# Side-chain swaps in a minibinder against a Flavobacteriales AMP-dependent synthetase/ligase

This site asks a binder to satisfy an exposed strand edge, cover the hydrophobic surfaces on either side and accommodate the charged residues around them. The target is an AMP-dependent synthetase/ligase domain-containing protein from Flavobacteriales, and the binder has 65 residues. All structures and binding changes described here are computational predictions, not laboratory measurements.

Target sequence: MFCNVIGDGQKMPAAIIQPSFDFIKEWAVIHGIDVGKSNEAIISNEKVIERIQAEIDTLNEKFGNWEKIKRFELTPDVWSIEGGQLTPTLKLKRKIVMEKYIDLFHKIYG

Starting binder: PPDEWVAVVFSEGPPSKREKRWIRRMKKANKKLRKKFLNRIFILSPSGKILLAFMPKSEAKALLQ

Here is the predicted structure of the unmutated complex.
Amino acid sequence: MFCNVIGDGQKMPAAIIQPSFDFIKEWAVIHGIDVGKSNEAIISNEKVIERIQAEIDTLNEKFGNWEKIKRFELTPDVWSIEGGQLTPTLKLKRKIVMEKYIDLFHKIYG
Amino acid sequence: PPDEWVAVVFSEGPPSKREKRWIRRMKKANKKLRKKFLNRIFILSPSGKILLAFMPKSEAKALLQ
Repeated sequence: MFCNVIGDGQKMPAAIIQPSFDFIKEWAVIHGIDVGKSNEAIISNEKVIERIQAEIDTLNEKFGNWEKIKRFELTPDVWSIEGGQLTPTLKLKRKIVMEKYIDLFHKIYG
Repeated sequence: PPDEWVAVVFSEGPPSKREKRWIRRMKKANKKLRKKFLNRIFILSPSGKILLAFMPKSEAKALLQ
């Protein structure tokens, strides 16, 4: 079962996030932050991570501990439906998304 | 044009009553995100059965159940 790679049910929800790279570049210029030029550099930048953590913290404010997004990983991928990763059935689309990001979910859950 | 987000639920079987409540609460929390820094969020439930995807409405429509 592919979906069981993540671990048992005592963990909290986890997220994989594709940042808005165009917006982050604009934001970085305004605030004098050097985020680098590549998407890989942007997702590794501590100030970028901290800013996205603040958004997650805002979402988490009203949730109980088991409902909170406890950990997240950023992806440098610019994933789109036009890129042909998706098919019409939702089950197959979940499989494709999970296969693309399973290593990141493993990193979150260990 | 404004980048409106919606949620798509991917499930490997019927969600439990607890999972349905969690999905509903996560969809409601979508309004709290300041989405300008984020294009997509994929949230995996602890069991691994539910993948909740927040993404632009145009992409979600292409995914339609």

The binder's second strand pairs with the target's strand from A14 to Q18. The preceding loop and first helix lie against target helices, while the remaining strands and last helix approach the target between W79 and M98. Every swap is in the binder, and each round is compared with the baseline, the best design so far.

## Round 1: F10Y, R25K, F37Y

Following F10Y, R25K and F37Y, the binder is predicted to bind more tightly. In the loop, Y37 keeps ring contacts with target F23, W27 and R51, loses I24 and gains a hydrogen bond to R51. Y10, on the first strand, adds contact with target K93. K25, in the first helix, keeps the salt bridge to target E67 but drops a hydrogen bond to the K62 backbone. The new bond from Y37 plausibly helps, though no swap is isolated. All three enter the baseline.

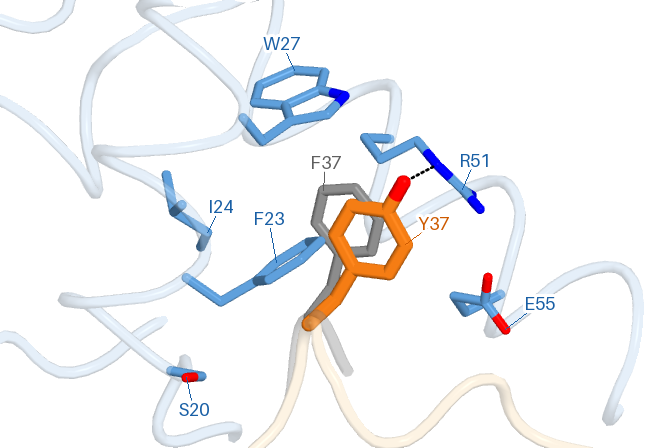
F37Y near target F23, W27 and R51, with the old side chain gray, the new one orange and target residues blue. Each close-up shows one of several predicted models, with close polar atoms joined by dashes; the text goes by what most predictions agree on, which may be fewer bonds.

## Round 2: R34K, Y37E

If R34K and Y37E are introduced, binding is expected to weaken sharply, and the binder cannot be placed reliably. In the baseline loop, R34 contacts target E55, and lysine preserves its charge. Glutamate at 37 is the more drastic change, offering a carboxylate to the aromatic target residues F23 and W27, so it is the likelier cause. The baseline stands.

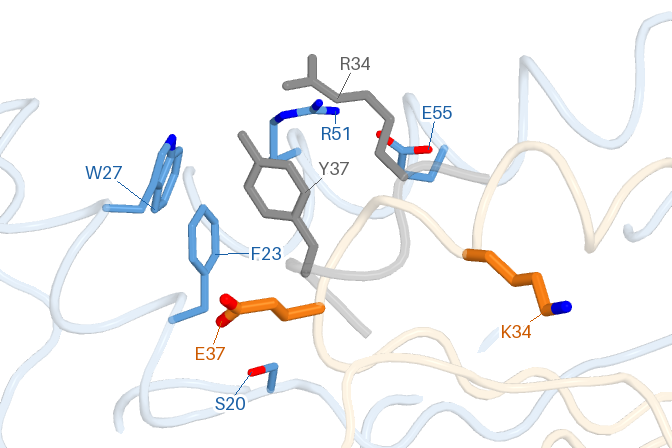
Y37E and R34K near target F23, W27, R51 and E55, with the variant laid onto the earlier design's pose.

## Round 3: Y37A, N39F

Swapped into the baseline, Y37A and N39F greatly impair predicted binding. Alanine still touches target F23 but no longer reaches W27 or R51. At the start of the second strand, F39 finds target I17, I52 and E55 but loses the backbone pairing with Q18. The new packing apparently cannot replace the lost ring contacts and strand pairing. Neither swap is kept.

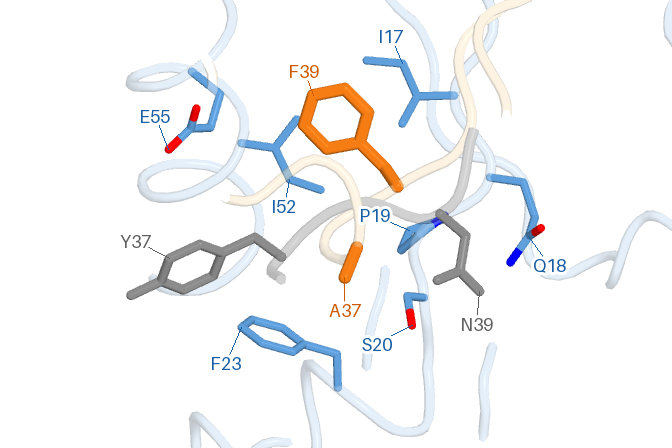
Y37A and N39F near target Q18, F23 and I52, with the old binder laid onto the new pose.

## Round 4: R34P, Y37M, N39M, L44P

Per the model, R34P, Y37M, N39M and L44P together probably lower affinity greatly, leaving no dependable pose. Baseline L44 pairs its backbone with target A14 and rests against M98 and F105. Proline lacks an amide hydrogen and fits poorly in strands, making L44P a natural suspect. The other swaps also alter interface residues and may contribute. All are discarded.

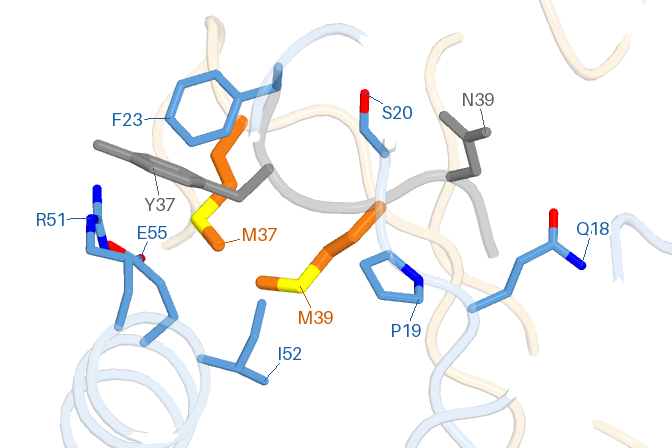
Y37M and N39M near target Q18, S20, F23 and R51.

## Round 5: Y10F, E12L, M26I

Put simply, Y10F, E12L and M26I make the modelled binder stick far less tightly. Loop residue 12 loses its salt bridge to target R94, and F10 keeps R94 but leaves L90 and K93. In the first helix, M26 reaches target L59, F63 and I69, whereas the shorter, branched I26 meets only F63. Both lost charge pairing and lost reach could matter. The baseline is unchanged.

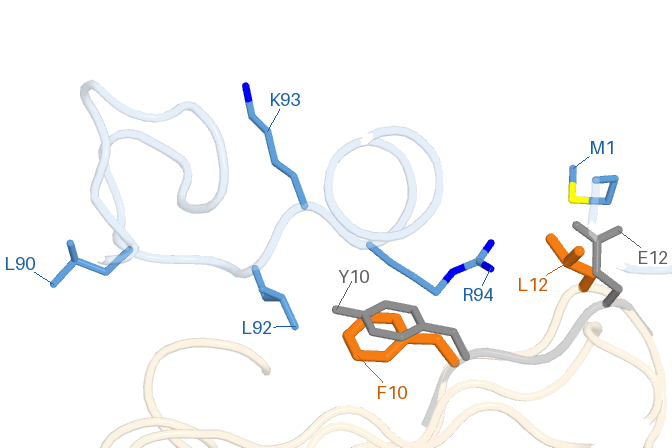
Y10F and E12L near target L90, K93 and R94.

## Round 6: R21L, L38I, L44N

Following R21L, L38I and L44N, predicted binding is much weaker and the binder's position is uncertain. R21, in the first helix, only grazes target E67 in the baseline, and L38I conservatively alters a loop contact with target I52. Asparagine at 44 is short, polar and a poor strand former, so it may suit neither the pairing with target A14 nor the surface of M98 and F105. None is retained.

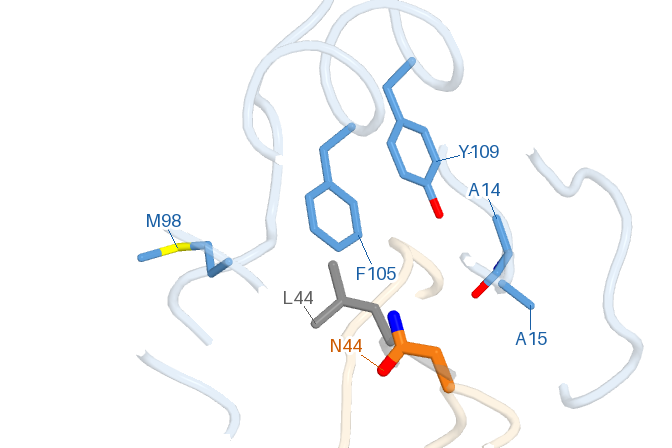
L44N near target A14, M98 and F105.

## Round 7: N30V, D39 in place of N39

If N30V and N39D are introduced, binding is predicted to improve. Aspartate, similar in shape to asparagine, preserves the pairing with target Q18 and the packing on P19 and S20, and adds a hydrogen bond to S20. Helix position 30 only brushes target L59 before and after. The contacts point to D39, although V30 could act through the binder's own fold. Both join the baseline.

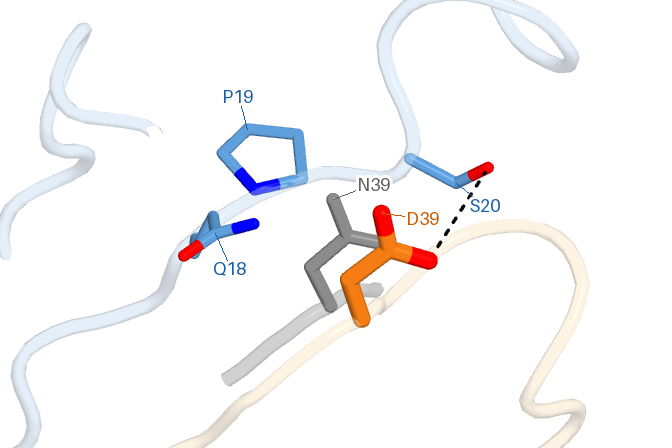
N39D beside target Q18, P19 and S20.

## Round 8: Y10L, L38K

Swapped into the baseline, Y10L and L38K impair computed binding. Position 10 trades target L90 for L92, K93 and R94. L38, which in this baseline lies against target I17, becomes a lysine that scarcely meets S20. Next door, Y37 loses target W27 and its backbone pairing with S20. A charge at this hydrophobic position may therefore unsettle the loop. Both swaps are dropped.

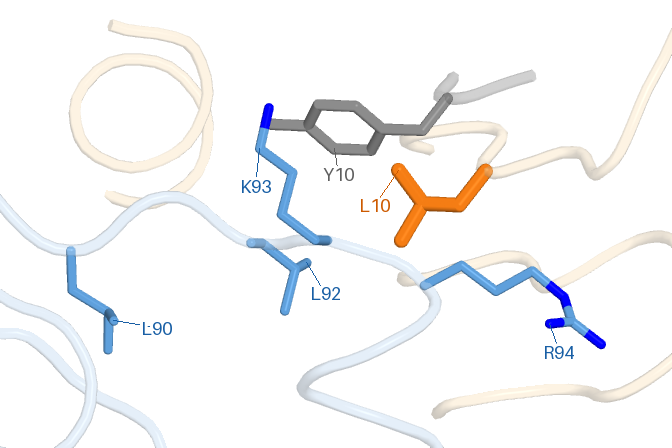
Y10L near target L90, L92, K93 and R94.

## Round 9: Y10L, Y37M, L38K

Per the model, Y10L, Y37M and L38K probably lower affinity greatly. L10 touches only target R94, and K38 again has little contact. M37 keeps only target E55, giving up S20, F23, W27 and R51, while D39 loses its pairing with Q18. Y37M is the sole difference from round 8, so it deepens the predicted loss in this setting, perhaps because the ring steadies a loop already lacking L38. The baseline stands.

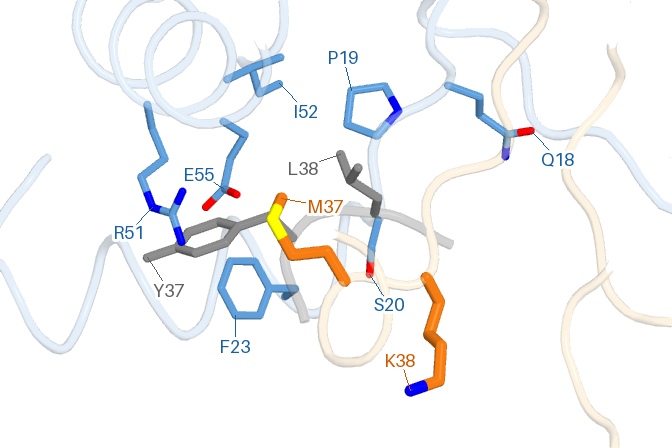
Y37M and L38K near target S20, F23, R51 and E55.

## Round 10: L38I, R40V, L44E, L63Q

Put simply, L38I, R40V, L44E and L63Q leave the modelled binder sticking about as before. I38 packs against target I17 and I52. On the second strand, V40 loses arginine's hydrogen bonds to target Q18 and W79 but keeps the packing and backbone pairing. E44 still pairs with target A14 and contacts M98 and F105, perhaps through its methylene groups, so leucine is not essential there. Q63, in the last helix, gives up target L86 for glancing contacts. The swaps are not carried forward.

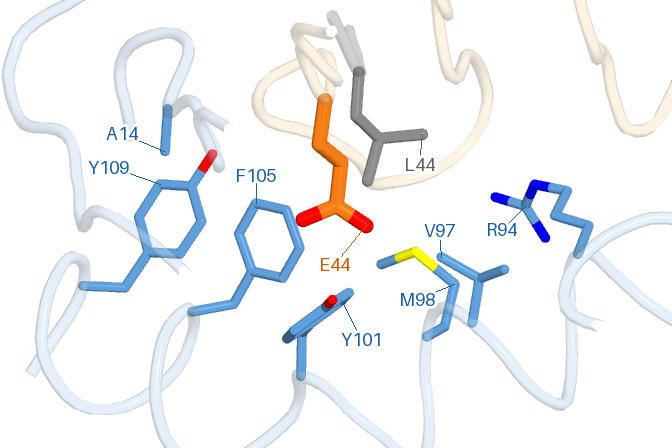
L44E near target A14, M98 and F105.

## Round 11: Y10L, R34P, L38K

Following Y10L, R34P and L38K, the binder is expected to bind less tightly. Proline loses the backbone hydrogen bond and packing that R34 makes with target E55. L10 moves from target L90 to R94, K38 leaves I17, and Y37 loses its hydrogen bond to R51. The outcome resembles round 8, so L38K may explain it without much added cost from proline. All three are set aside.

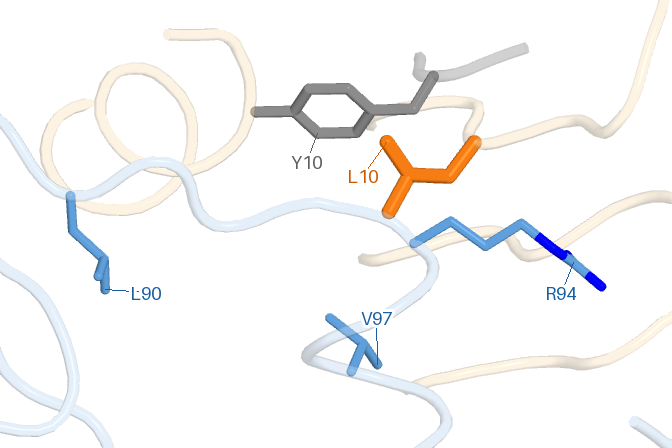
Y10L near target L90, R94 and V97.

## Round 12: Y10L, P14K, Y37M

If Y10L, P14K and Y37M are introduced, predicted binding stays about the same. L10 contacts target L90 and R94, and loop position 14 has no lasting contact either way. M37 loses the hydrogen bond to target R51 but pairs with S20 and covers F23, I24, W27 and R51. Methionine thus seems an adequate substitute when L38 is present, and the contrast with round 9 further implicates L38K. The baseline is retained.

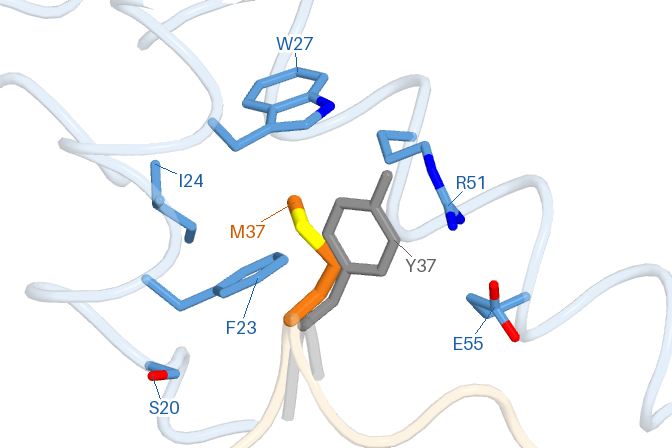
Y37M near target F23, I24, W27 and R51.

## Round 13: Y10L, K25Q, K36E, R40L

Swapped into the baseline, Y10L, K25Q, K36E and R40L boost predicted binding. L10 exchanges target L90 for L92 and R94. L40 keeps the pairing with target Q18 and the packing on Q18 and W79, without arginine's side-chain hydrogen bonds. Q25 stays on target F63 but loses the E67 salt bridge, and loop residue E36 stays on F23 but loses a backbone bond to S20. Binder F42 also gains target L92. Better hydrophobic packing or reduced positive charge may help, but the contacts do not clearly explain the gain. All four enter the baseline.

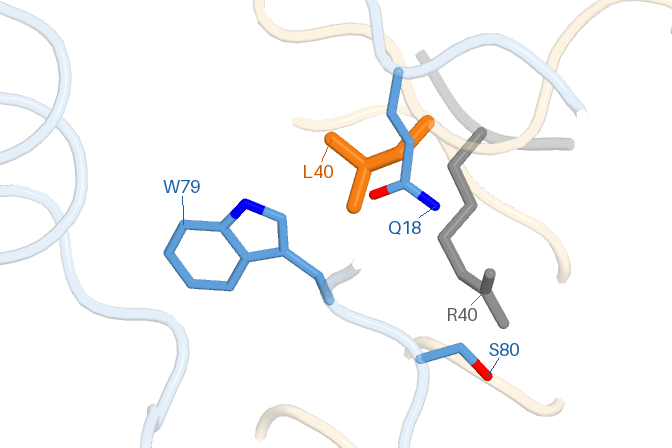
R40L beside target Q18, W79 and S80.

## Round 14: E36M, F42N, L44G

Per the model, E36M, F42N and L44G probably lower affinity greatly, and no credible pose emerges. Baseline F42, midway along the second strand, pairs with target I16 and nestles among W79, L92, V97 and Y101. Asparagine cannot fill that hydrophobic space, while glycine at 44 removes packing and probably loosens the strand. These seem likelier causes than E36M beside target F23. None is kept.

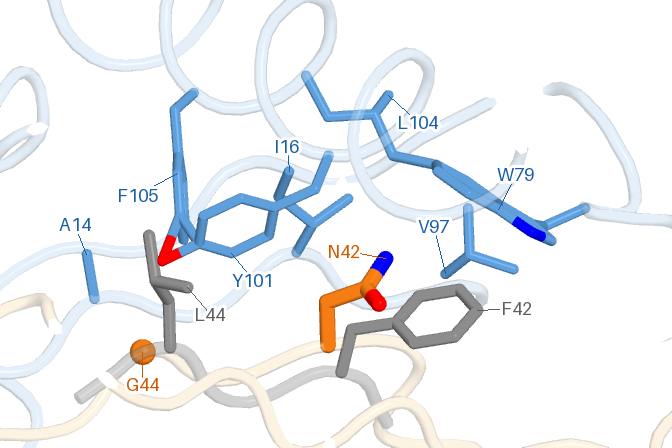
F42N and L44G near target I16, W79, Y101 and F105.

## Round 15: L10A, V30I, R34K, D39E

Put simply, L10A, V30I, R34K and D39E make the modelled binder stick less tightly. A10 loses target L92. The longer E39 still pairs with target Q18 but loses P19 and the hydrogen bond to S20. I30 gains packing on target L59, and K34 reproduces arginine's contacts. Too little reach at 10 and too much at 39 are plausible explanations. The baseline stands.

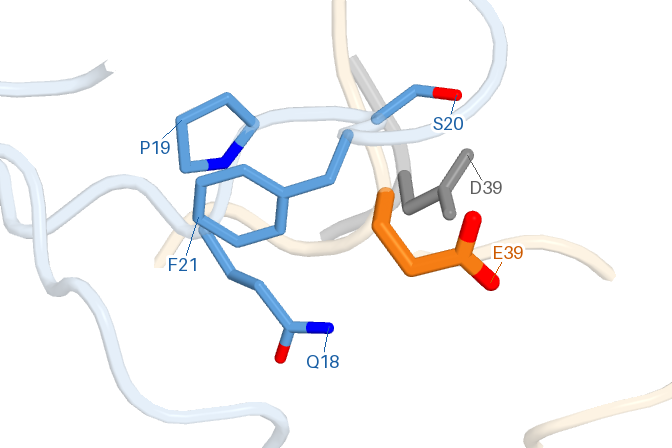
D39E beside target Q18, P19 and S20.

## Round 16: V8K, A29S, Y37F, I41F

Following V8K, A29S, Y37F and I41F, predicted binding is far weaker, with no reliable placement. V8K puts a charge where the first strand meets target L92, and A29S puts a hydroxyl where the first helix meets L59 and F63. I41F enlarges a strand residue that only skims target I16 and I17. Y37F removes the bond to target R51, but F37 packs well in the starting design and seems unlikely to be the whole cause. All are discarded.

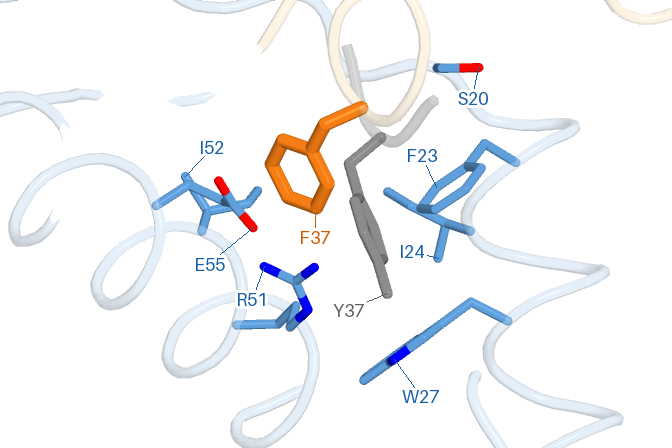
Y37F near target F23, W27 and R51.

## The best design and what the target favors

The best design comes from round 13 and carries F10L, R25Q, N30V, K36E, F37Y, N39D and R40L relative to the start. It is predicted to bind far better than the starting binder, with a confidently modelled interface.

Final binder: PPDEWVAVVLSEGPPSKREKRWIRQMKKAVKKLRKEYLDLIFILSPSGKILLAFMPKSEAKALLQ

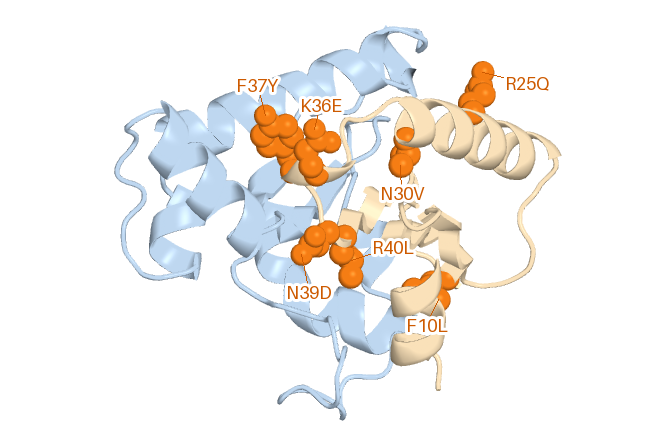
The final complex, with the target pale blue, the binder pale orange and side chains that differ from the start as orange spheres.

Because the swaps come in groups, preferences at single positions are inferences. The predictions favor an intact binder strand from 39 to 44, paired with target Q18, I16 and A14. Along it, they favor a short hydrogen-bond acceptor such as D39 beside target S20, an aliphatic residue at 40 against W79, and a large hydrophobe at 42 among W79, V97 and Y101. Position 44 accepts leucine or glutamate, whereas proline, glycine and asparagine appear only in much poorer designs.

In the binder's loop, the predictions favor a bulky, largely nonpolar residue at 37 against target F23 and W27, with tyrosine also bonding to R51, followed by leucine or isoleucine at 38. On the flanks, the best design keeps M26 and A29 against target L59 and F63, V8 and L10 against L92, and E12 paired with R94. The predictions argue against a tiny or acidic residue at 37, lysine at 38, longer side chains at 39, and small polar residues where the target presents a hydrophobic surface.